# Tuning an antibody Fv against an excisionase family protein

The target is an excisionase family protein containing a DNA binding domain. The site is largely helical, with neighboring loops, and mixes nonpolar and charged side chains.

Target sequence: MVEPYKPIYTVKEAAGVLRVNPTKVYELINTKKLPSLLLGQRKIRGSDLERFIMTYPVAEIEEGGTSQ

Starting Fv: VH: QVQLVESGGGVVRPGRSLRLSCAASGFTLSKVNMNWVRQAPGKGLEWVAYITNLLGRKYYRDSVKGRFTISRDDSKNTLYLQMNSLRTEDTAVYYCARVRFKEKDPSHPLPLMDVWGLGTTVTVSS VL: DIVMTQSPLSLSVTPGEPASISCRSSQSLLDSFGRTYLDWYLQKPGHSPQLLIYLASNRASGVPDRFSGSGSGTEYTLKISRVEAEDVGVYYCMQMFGPPFTFGQGTKLEIK

Folding the sequences together gives this model.
């Protein structure tokens, strides 16, 4: 079914899941596309990471007349 | 215009297979997320399966997991639902639906299931 | 699984009068950014569903402003300020907070 997730990820671990380098994860956090926690270090909830994968905005496309 | 058209429905006996197609026009299917949703005769809407653009993750309702497979063919701009080991309770109209994100606020992507197909009917009877 | 419960399941309204439909979720649909993953759909007789309201309160393109959505957490409301004949059909709330995605039972709206 879906891949299991941990309750909490480091930025490096989240980058591995998303198949990007950690700089991209920090960018997503800083532009408020990916929620994060500050627990000494920057951490990401597993549920937030899964929801990000399910709703990633880069999939947005331009349509002929149905976009706002 | 943006449109989704399902096909491949029919009447089959339990245990058989069908493959549903959902042809997309007016947008690029591989850049959005997609749902299959079904509706049994006289009943409400029921979610079936979902495929993400990012990482191609696939999600299924428990009652179809292991029997149904969602997939897409980017070169044909077409979404599929392969339905194996069909049961009478799978009888329904099947809709595909697009899930896109509104970019009006980049810090708050807004998922919306804004375009639905016309539906294709699957009848599983002995 | 998140259970979505609609009330009422059937509604008969005099044209021009308001209508209100409730939807309750078995758990919060709020994410860490405060977004609420609750949508409303209308299925007119003989038609496929159409999106009315997304993320609890946003009207979809082309939806008249007599439709409004409100609520957060676990309780949501769809309101029609003045019902018209074209509004007949079955209204569904749906959550996309997490899989499995789930719909309410539907609310059938009829004209008296």

All structures and binding effects described here are computed, not measured. Binder residues are marked HC (heavy chain) or LC (light chain) and numbered sequentially along each chain.

## Trial 1: HC Phe101 to Ile

HC Phe101, in CDR-H3, rests against target Thr55, Tyr56 and Pro57. What happens when a branched aliphatic side chain replaces the ring?

Result: Predicted binding is about the same, and Phe stays. Ile touches only Pro57, which suggests that a smaller nonpolar contact can suffice here.

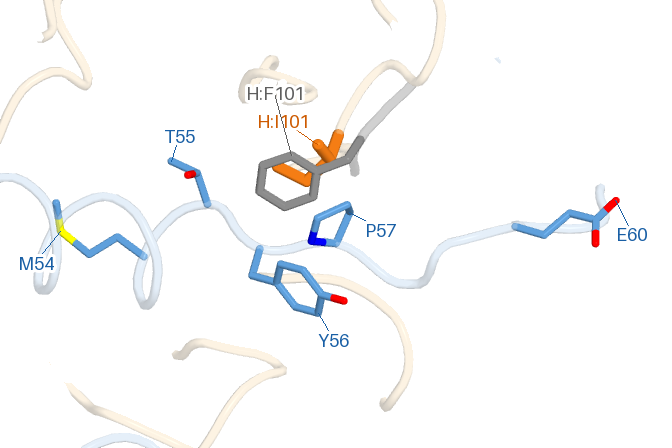
HC Phe101 to Ile, with the old side chain gray, the new one orange, and target residues including Thr55, Tyr56 and Pro57 blue. Here and below, any dashes link polar atoms that lie close in one sampled model; the text goes by what most predictions agree on, which may be fewer bonds.

## Trial 2: HC Ser107 to Arg

HC Ser107, in CDR-H3, only grazes target Thr31 and Lys32. How does a long, positively charged side chain fare?

Result: The mutation is predicted to strengthen binding and is kept. Arg lies against target Lys32, and its backbone hydrogen bonds to target Tyr56. Since Lys is also positive, the benefit probably comes from packing and loop placement.

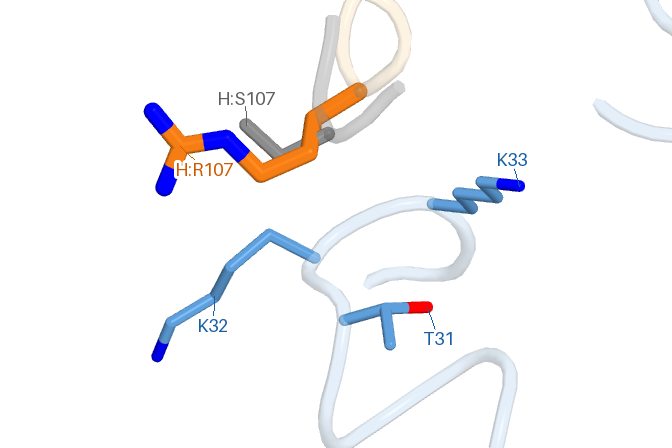
HC Ser107 to Arg beside target Thr31, Lys32 and Lys33.

## Trial 3: HC Glu103 to Lys

HC Glu103, in CDR-H3, has no lasting contact with the target. What does reversing its charge do?

Result: This variant is predicted to bind more tightly and becomes the best design so far. Lys forms salt bridges with target Glu60 and Glu63, plausibly turning repulsion from this acidic stretch into attraction.

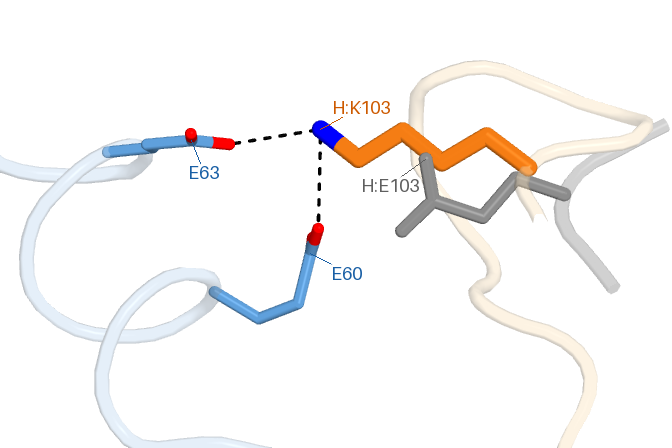
HC Glu103 to Lys beside target Glu60 and Glu63.

## Trial 4: LC Pro99 to Phe

LC Pro99, in CDR-L3, sits against target Met54. What follows from placing an aromatic ring here?

Result: Binding is predicted to weaken greatly, so Pro stays. Phe touches target Glu50 and Met54, but HC Tyr59 loses its packing on both. The ring may displace that neighbor, and the loop may also need proline's rigidity.

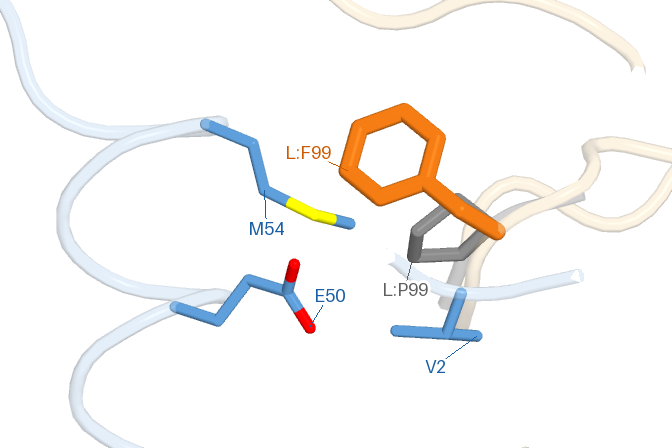
LC Pro99 to Phe beside target Val2, Glu50 and Met54.

## Trial 5: LC Met96 to Gln

LC Met96, in CDR-L3, makes no consistent target contact. How does a polar residue of similar size compare?

Result: The variant is predicted to bind more weakly and is dropped. Gln makes no consistent contact either, while contacts elsewhere rearrange. Direct contacts do not explain the outcome; Met may support the loop from within.

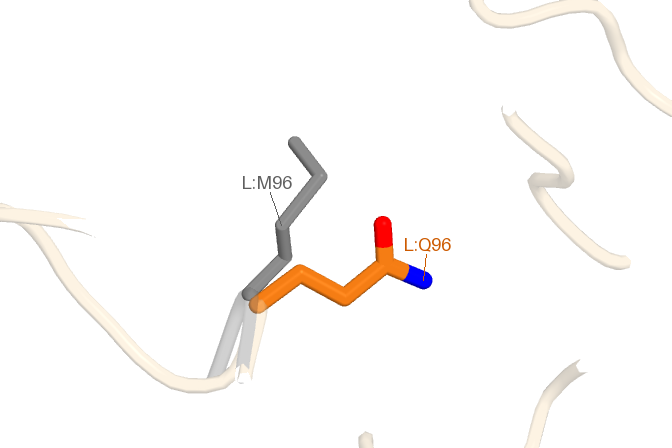
LC Met96 to Gln, with no target residue near enough to draw.

## Trial 6: HC Asn53 to Gln

HC Asn53, in CDR-H2, touches target Pro57 and Val58 and hydrogen bonds to the Val58 backbone. What does one extra methylene do?

Result: It is predicted to weaken binding sharply, and Asn stays. Gln keeps those contacts, but LC Arg35 loses its hydrogen bond to target Tyr56, and LC Tyr37 leaves target Thr55. Fitting the longer amide may disturb the wider interface.

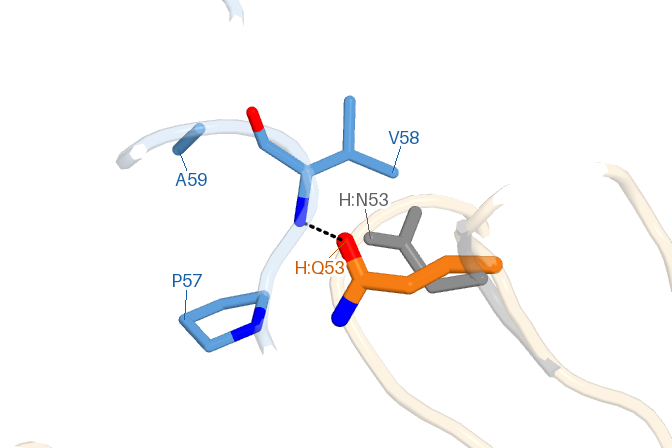
HC Asn53 to Gln beside target Pro57, Val58 and Ala59.

## Trial 7: HC Leu54 to Ile

HC Leu54, in CDR-H2, meets target Phe52, Ile53, Val58 and Ile61. Does moving the side chain's branch point matter?

Result: The Ile variant is predicted to bind more tightly and is carried forward. It keeps those partners and adds target Tyr56 and Pro57. HC Asn53 also gains a hydrogen bond to the target Tyr56 backbone, and HC Lys31 a salt bridge with target Glu62. Ile seems to fit this hydrophobic patch better, helping its neighbors settle.

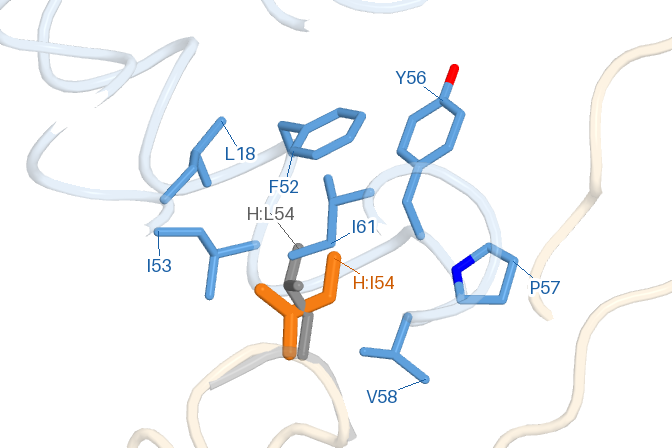
HC Leu54 to Ile among target Phe52, Ile53, Tyr56, Pro57, Val58 and Ile61.

## Trial 8: HC Arg57 to Ile

HC Arg57, in CDR-H2, leans on target Ile53. How does a shorter, purely nonpolar side chain fare?

Result: Much weaker binding is predicted, and Arg stays. The variant cannot be placed reliably on the target, so its contacts and the cause are uncertain. Arginine's reach or charge may matter.

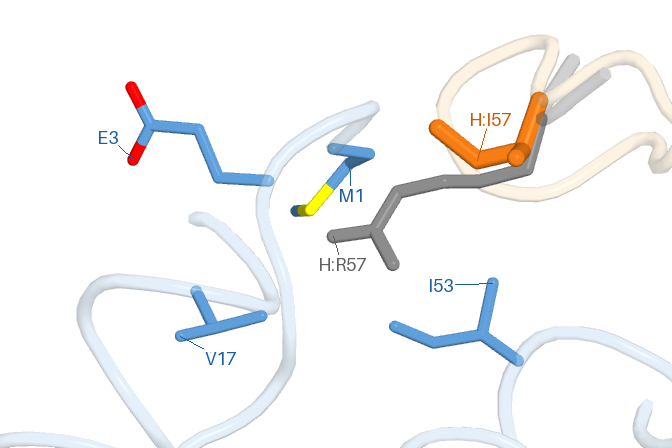
HC Arg57 to Ile with target Met1, Glu3, Val17 and Ile53.

## Trial 9: LC Phe97 to Leu

LC Phe97, in CDR-L3, lies against target Arg51 and uses its own backbone to hydrogen bond to that residue. What if the side chain becomes aliphatic?

Result: The mutation is predicted to weaken binding greatly and is discarded. Leu retains both interactions, but the binder shifts and several HC contacts disappear. A flat ring against arginine may help set the binding orientation.

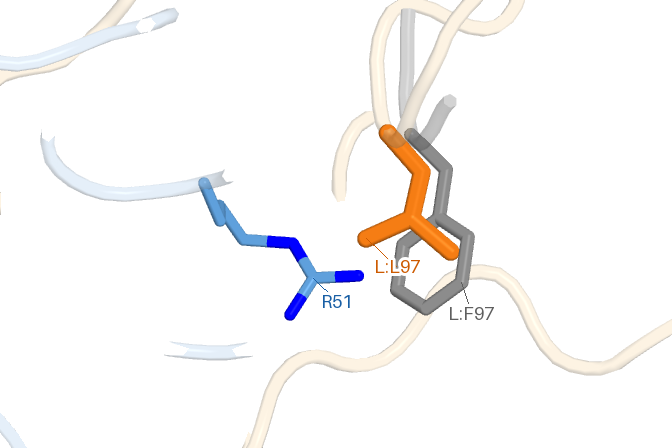
LC Phe97 to Leu beside target Arg51, with the old binder overlaid on the new pose.

## Trial 10: HC Leu55 to Tyr

HC Leu55, in CDR-H2, touches target Leu18, Arg19 and Ile53. What does a ring bearing a hydroxyl change?

Result: This design is predicted to bind far more weakly, so Leu stays. Tyr still touches Leu18 and Arg19 and hydrogen bonds to the Leu18 backbone, but loses Ile53. The new bond apparently cannot repay the lost hydrophobic fit.

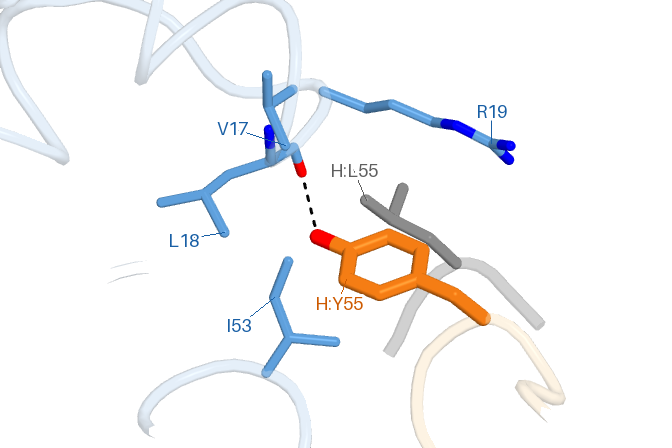
HC Leu55 to Tyr beside target Val17, Leu18, Arg19 and Ile53.

## Trial 11: LC Ala60 to His

LC Ala60, in CDR-L2, has no stable target contact. What is the effect of a larger, polar side chain?

Result: Predicted binding is essentially unchanged, and Ala stays. His does not engage the target either, which probably explains the tolerance.

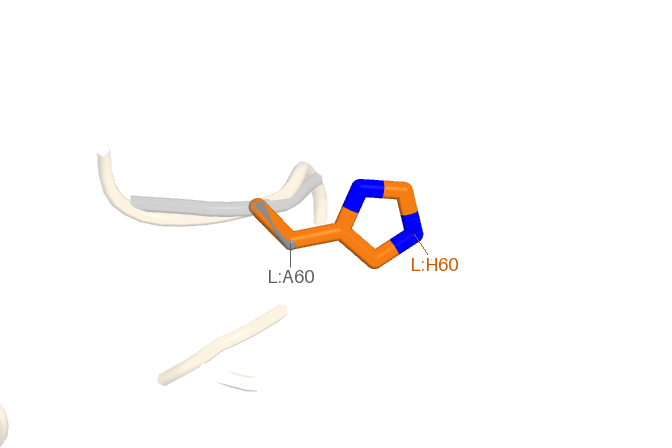
LC Ala60 to His, with no target residue near enough to draw.

## Trial 12: HC Tyr59 to Phe

HC Tyr59, in CDR-H2, hydrogen bonds to target Glu50 and rests on target Met54. What happens without its hydroxyl?

Result: The mutation is predicted to weaken binding and is not kept. Phe touches target Val2, Glu50 and Met54 but cannot donate the hydrogen bond, the likely source of the loss.

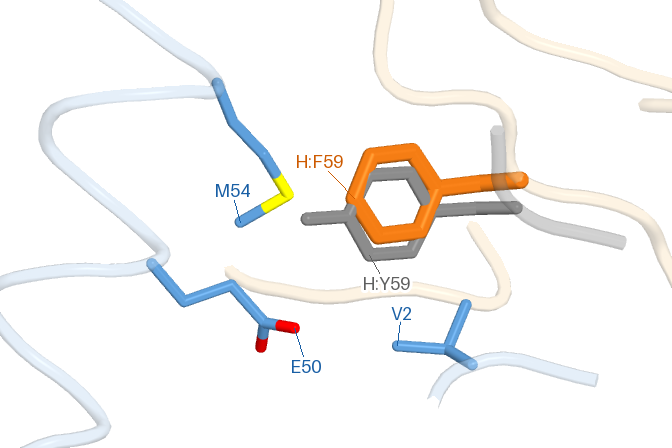
HC Tyr59 to Phe beside target Val2, Glu50 and Met54.

## Trial 13: LC Arg35 to Gln

LC Arg35, in CDR-L1, lies against target Tyr56 and hydrogen bonds to it. How does a neutral amide compare?

Result: The variant is predicted to bind much more weakly, and Arg stays. No trustworthy arrangement of the complex emerges, so an explanation is tentative: Gln may lack the length or charge to hold Tyr56.

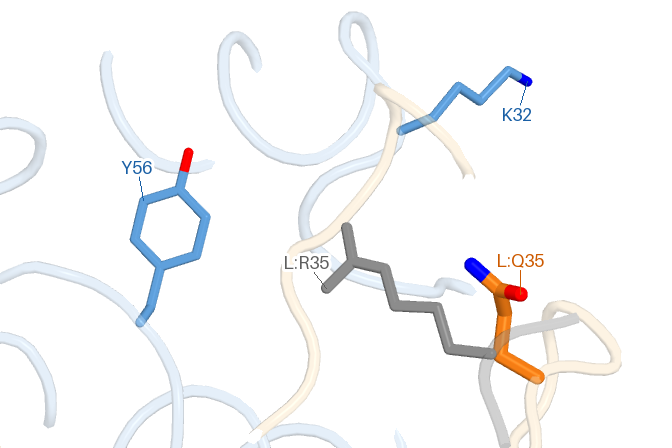
LC Arg35 to Gln with target Lys32 and Tyr56.

## Trial 14: HC Thr52 to Val

HC Thr52, in CDR-H2, contacts target Ile53 and Met54. What comes of exchanging its hydroxyl for a methyl?

Result: Binding is predicted to weaken sharply, so Thr stays. Val touches only Met54, HC Asn53 loses contacts with target Tyr56 and Pro57, and the HC Lys31 salt bridge breaks. The hydroxyl may help organize the loop.

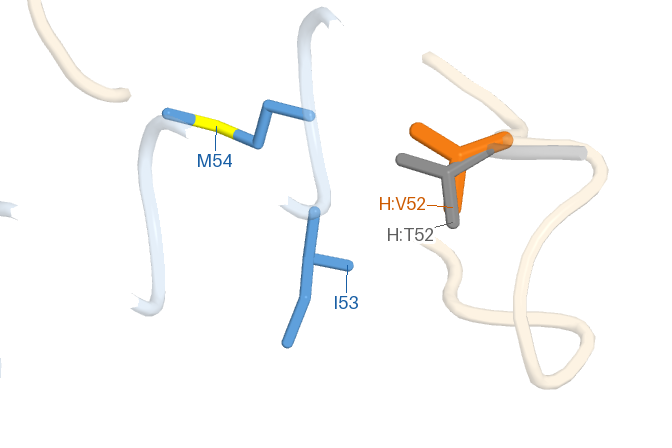
HC Thr52 to Val beside target Ile53 and Met54.

## Trial 15: HC Phe101 to Gln

HC Phe101 still covers target Thr55, Tyr56 and Pro57. How does a polar side chain fare here?

Result: Gln is predicted to weaken binding greatly and is rejected. It keeps Tyr56 and Pro57 but loses Thr55. Ile also lost Thr55, in an earlier design, without a clear penalty, so polarity is the likelier problem.

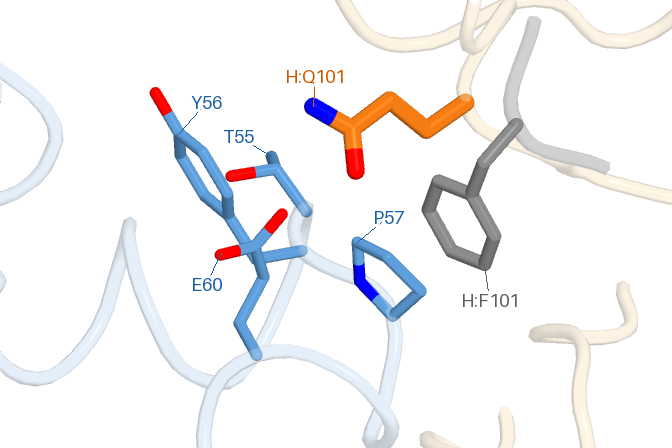
HC Phe101 to Gln beside target Thr55, Tyr56, Pro57 and Glu60.

## Trial 16: HC Asn53 to Gln, alongside HC Ile54

HC Asn53 now hydrogen bonds to the backbones of target Tyr56 and Val58 and touches Pro57 and Val58. How does Gln behave in this setting?

Result: It is predicted to weaken binding relative to the best design so far, and Asn stays. Gln loses the Tyr56 bond but keeps the other contacts, and the HC Lys31 salt bridge disappears. Both trials of this mutation suggest that the shorter amide fits the spacing better.

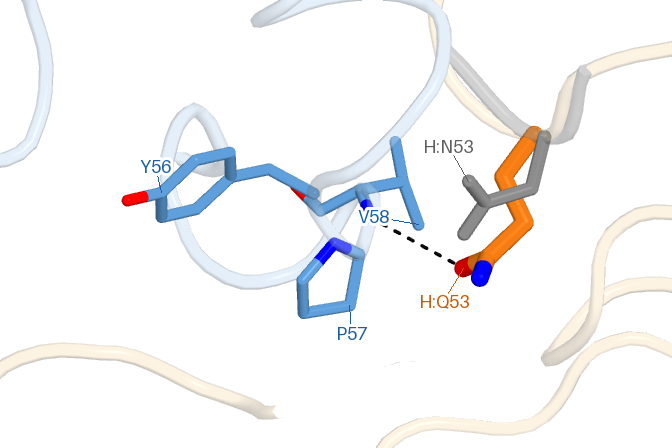
HC Asn53 to Gln beside target Tyr56, Pro57 and Val58.

## The final design

The best design overall combines HC Ser107 to Arg, HC Glu103 to Lys and HC Leu54 to Ile. It is predicted to bind far more tightly than the starting Fv, and its interface is modelled with confidence.

Final Fv: VH: QVQLVESGGGVVRPGRSLRLSCAASGFTLSKVNMNWVRQAPGKGLEWVAYITNILGRKYYRDSVKGRFTISRDDSKNTLYLQMNSLRTEDTAVYYCARVRFKKKDPRHPLPLMDVWGLGTTVTVSS VL: DIVMTQSPLSLSVTPGEPASISCRSSQSLLDSFGRTYLDWYLQKPGHSPQLLIYLASNRASGVPDRFSGSGSGTEYTLKISRVEAEDVGVYYCMQMFGPPFTFGQGTKLEIK

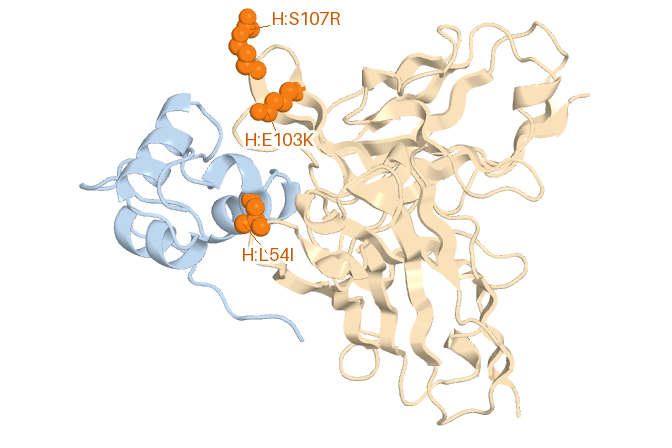
The whole final complex, with the target pale blue, the binder pale orange and the side chains that differ from the start as orange spheres.

## What this target wants from a binder

The predictions favor closely fitted nonpolar side chains along target Phe52 to Ile61: Ile at HC 54, Leu at HC 55, Phe or Ile at HC 101, and Pro at LC 99. Around them, they favor precise polar groups, with HC Asn53 bonding to the target backbone, HC Tyr59 to target Glu50, and Thr retained at HC 52. They also prefer aromatic LC Phe97 against target Arg51, LC Arg35 against target Tyr56, and HC Arg57 against target Ile53.

Long, positive side chains are favored at HC 103 and HC 107. Neither holds a steady target contact in the final model, however, so the basis of their benefit is less certain.

The predictions argue against aromatic bulk at HC 55 or LC 99, a longer amide at HC 53, polar Gln at HC 101 or LC 96, and removal of the hydroxyl at HC 52 or HC 59. Even a mutation that keeps or adds local contacts can weaken predicted binding, so each is best judged across the whole interface.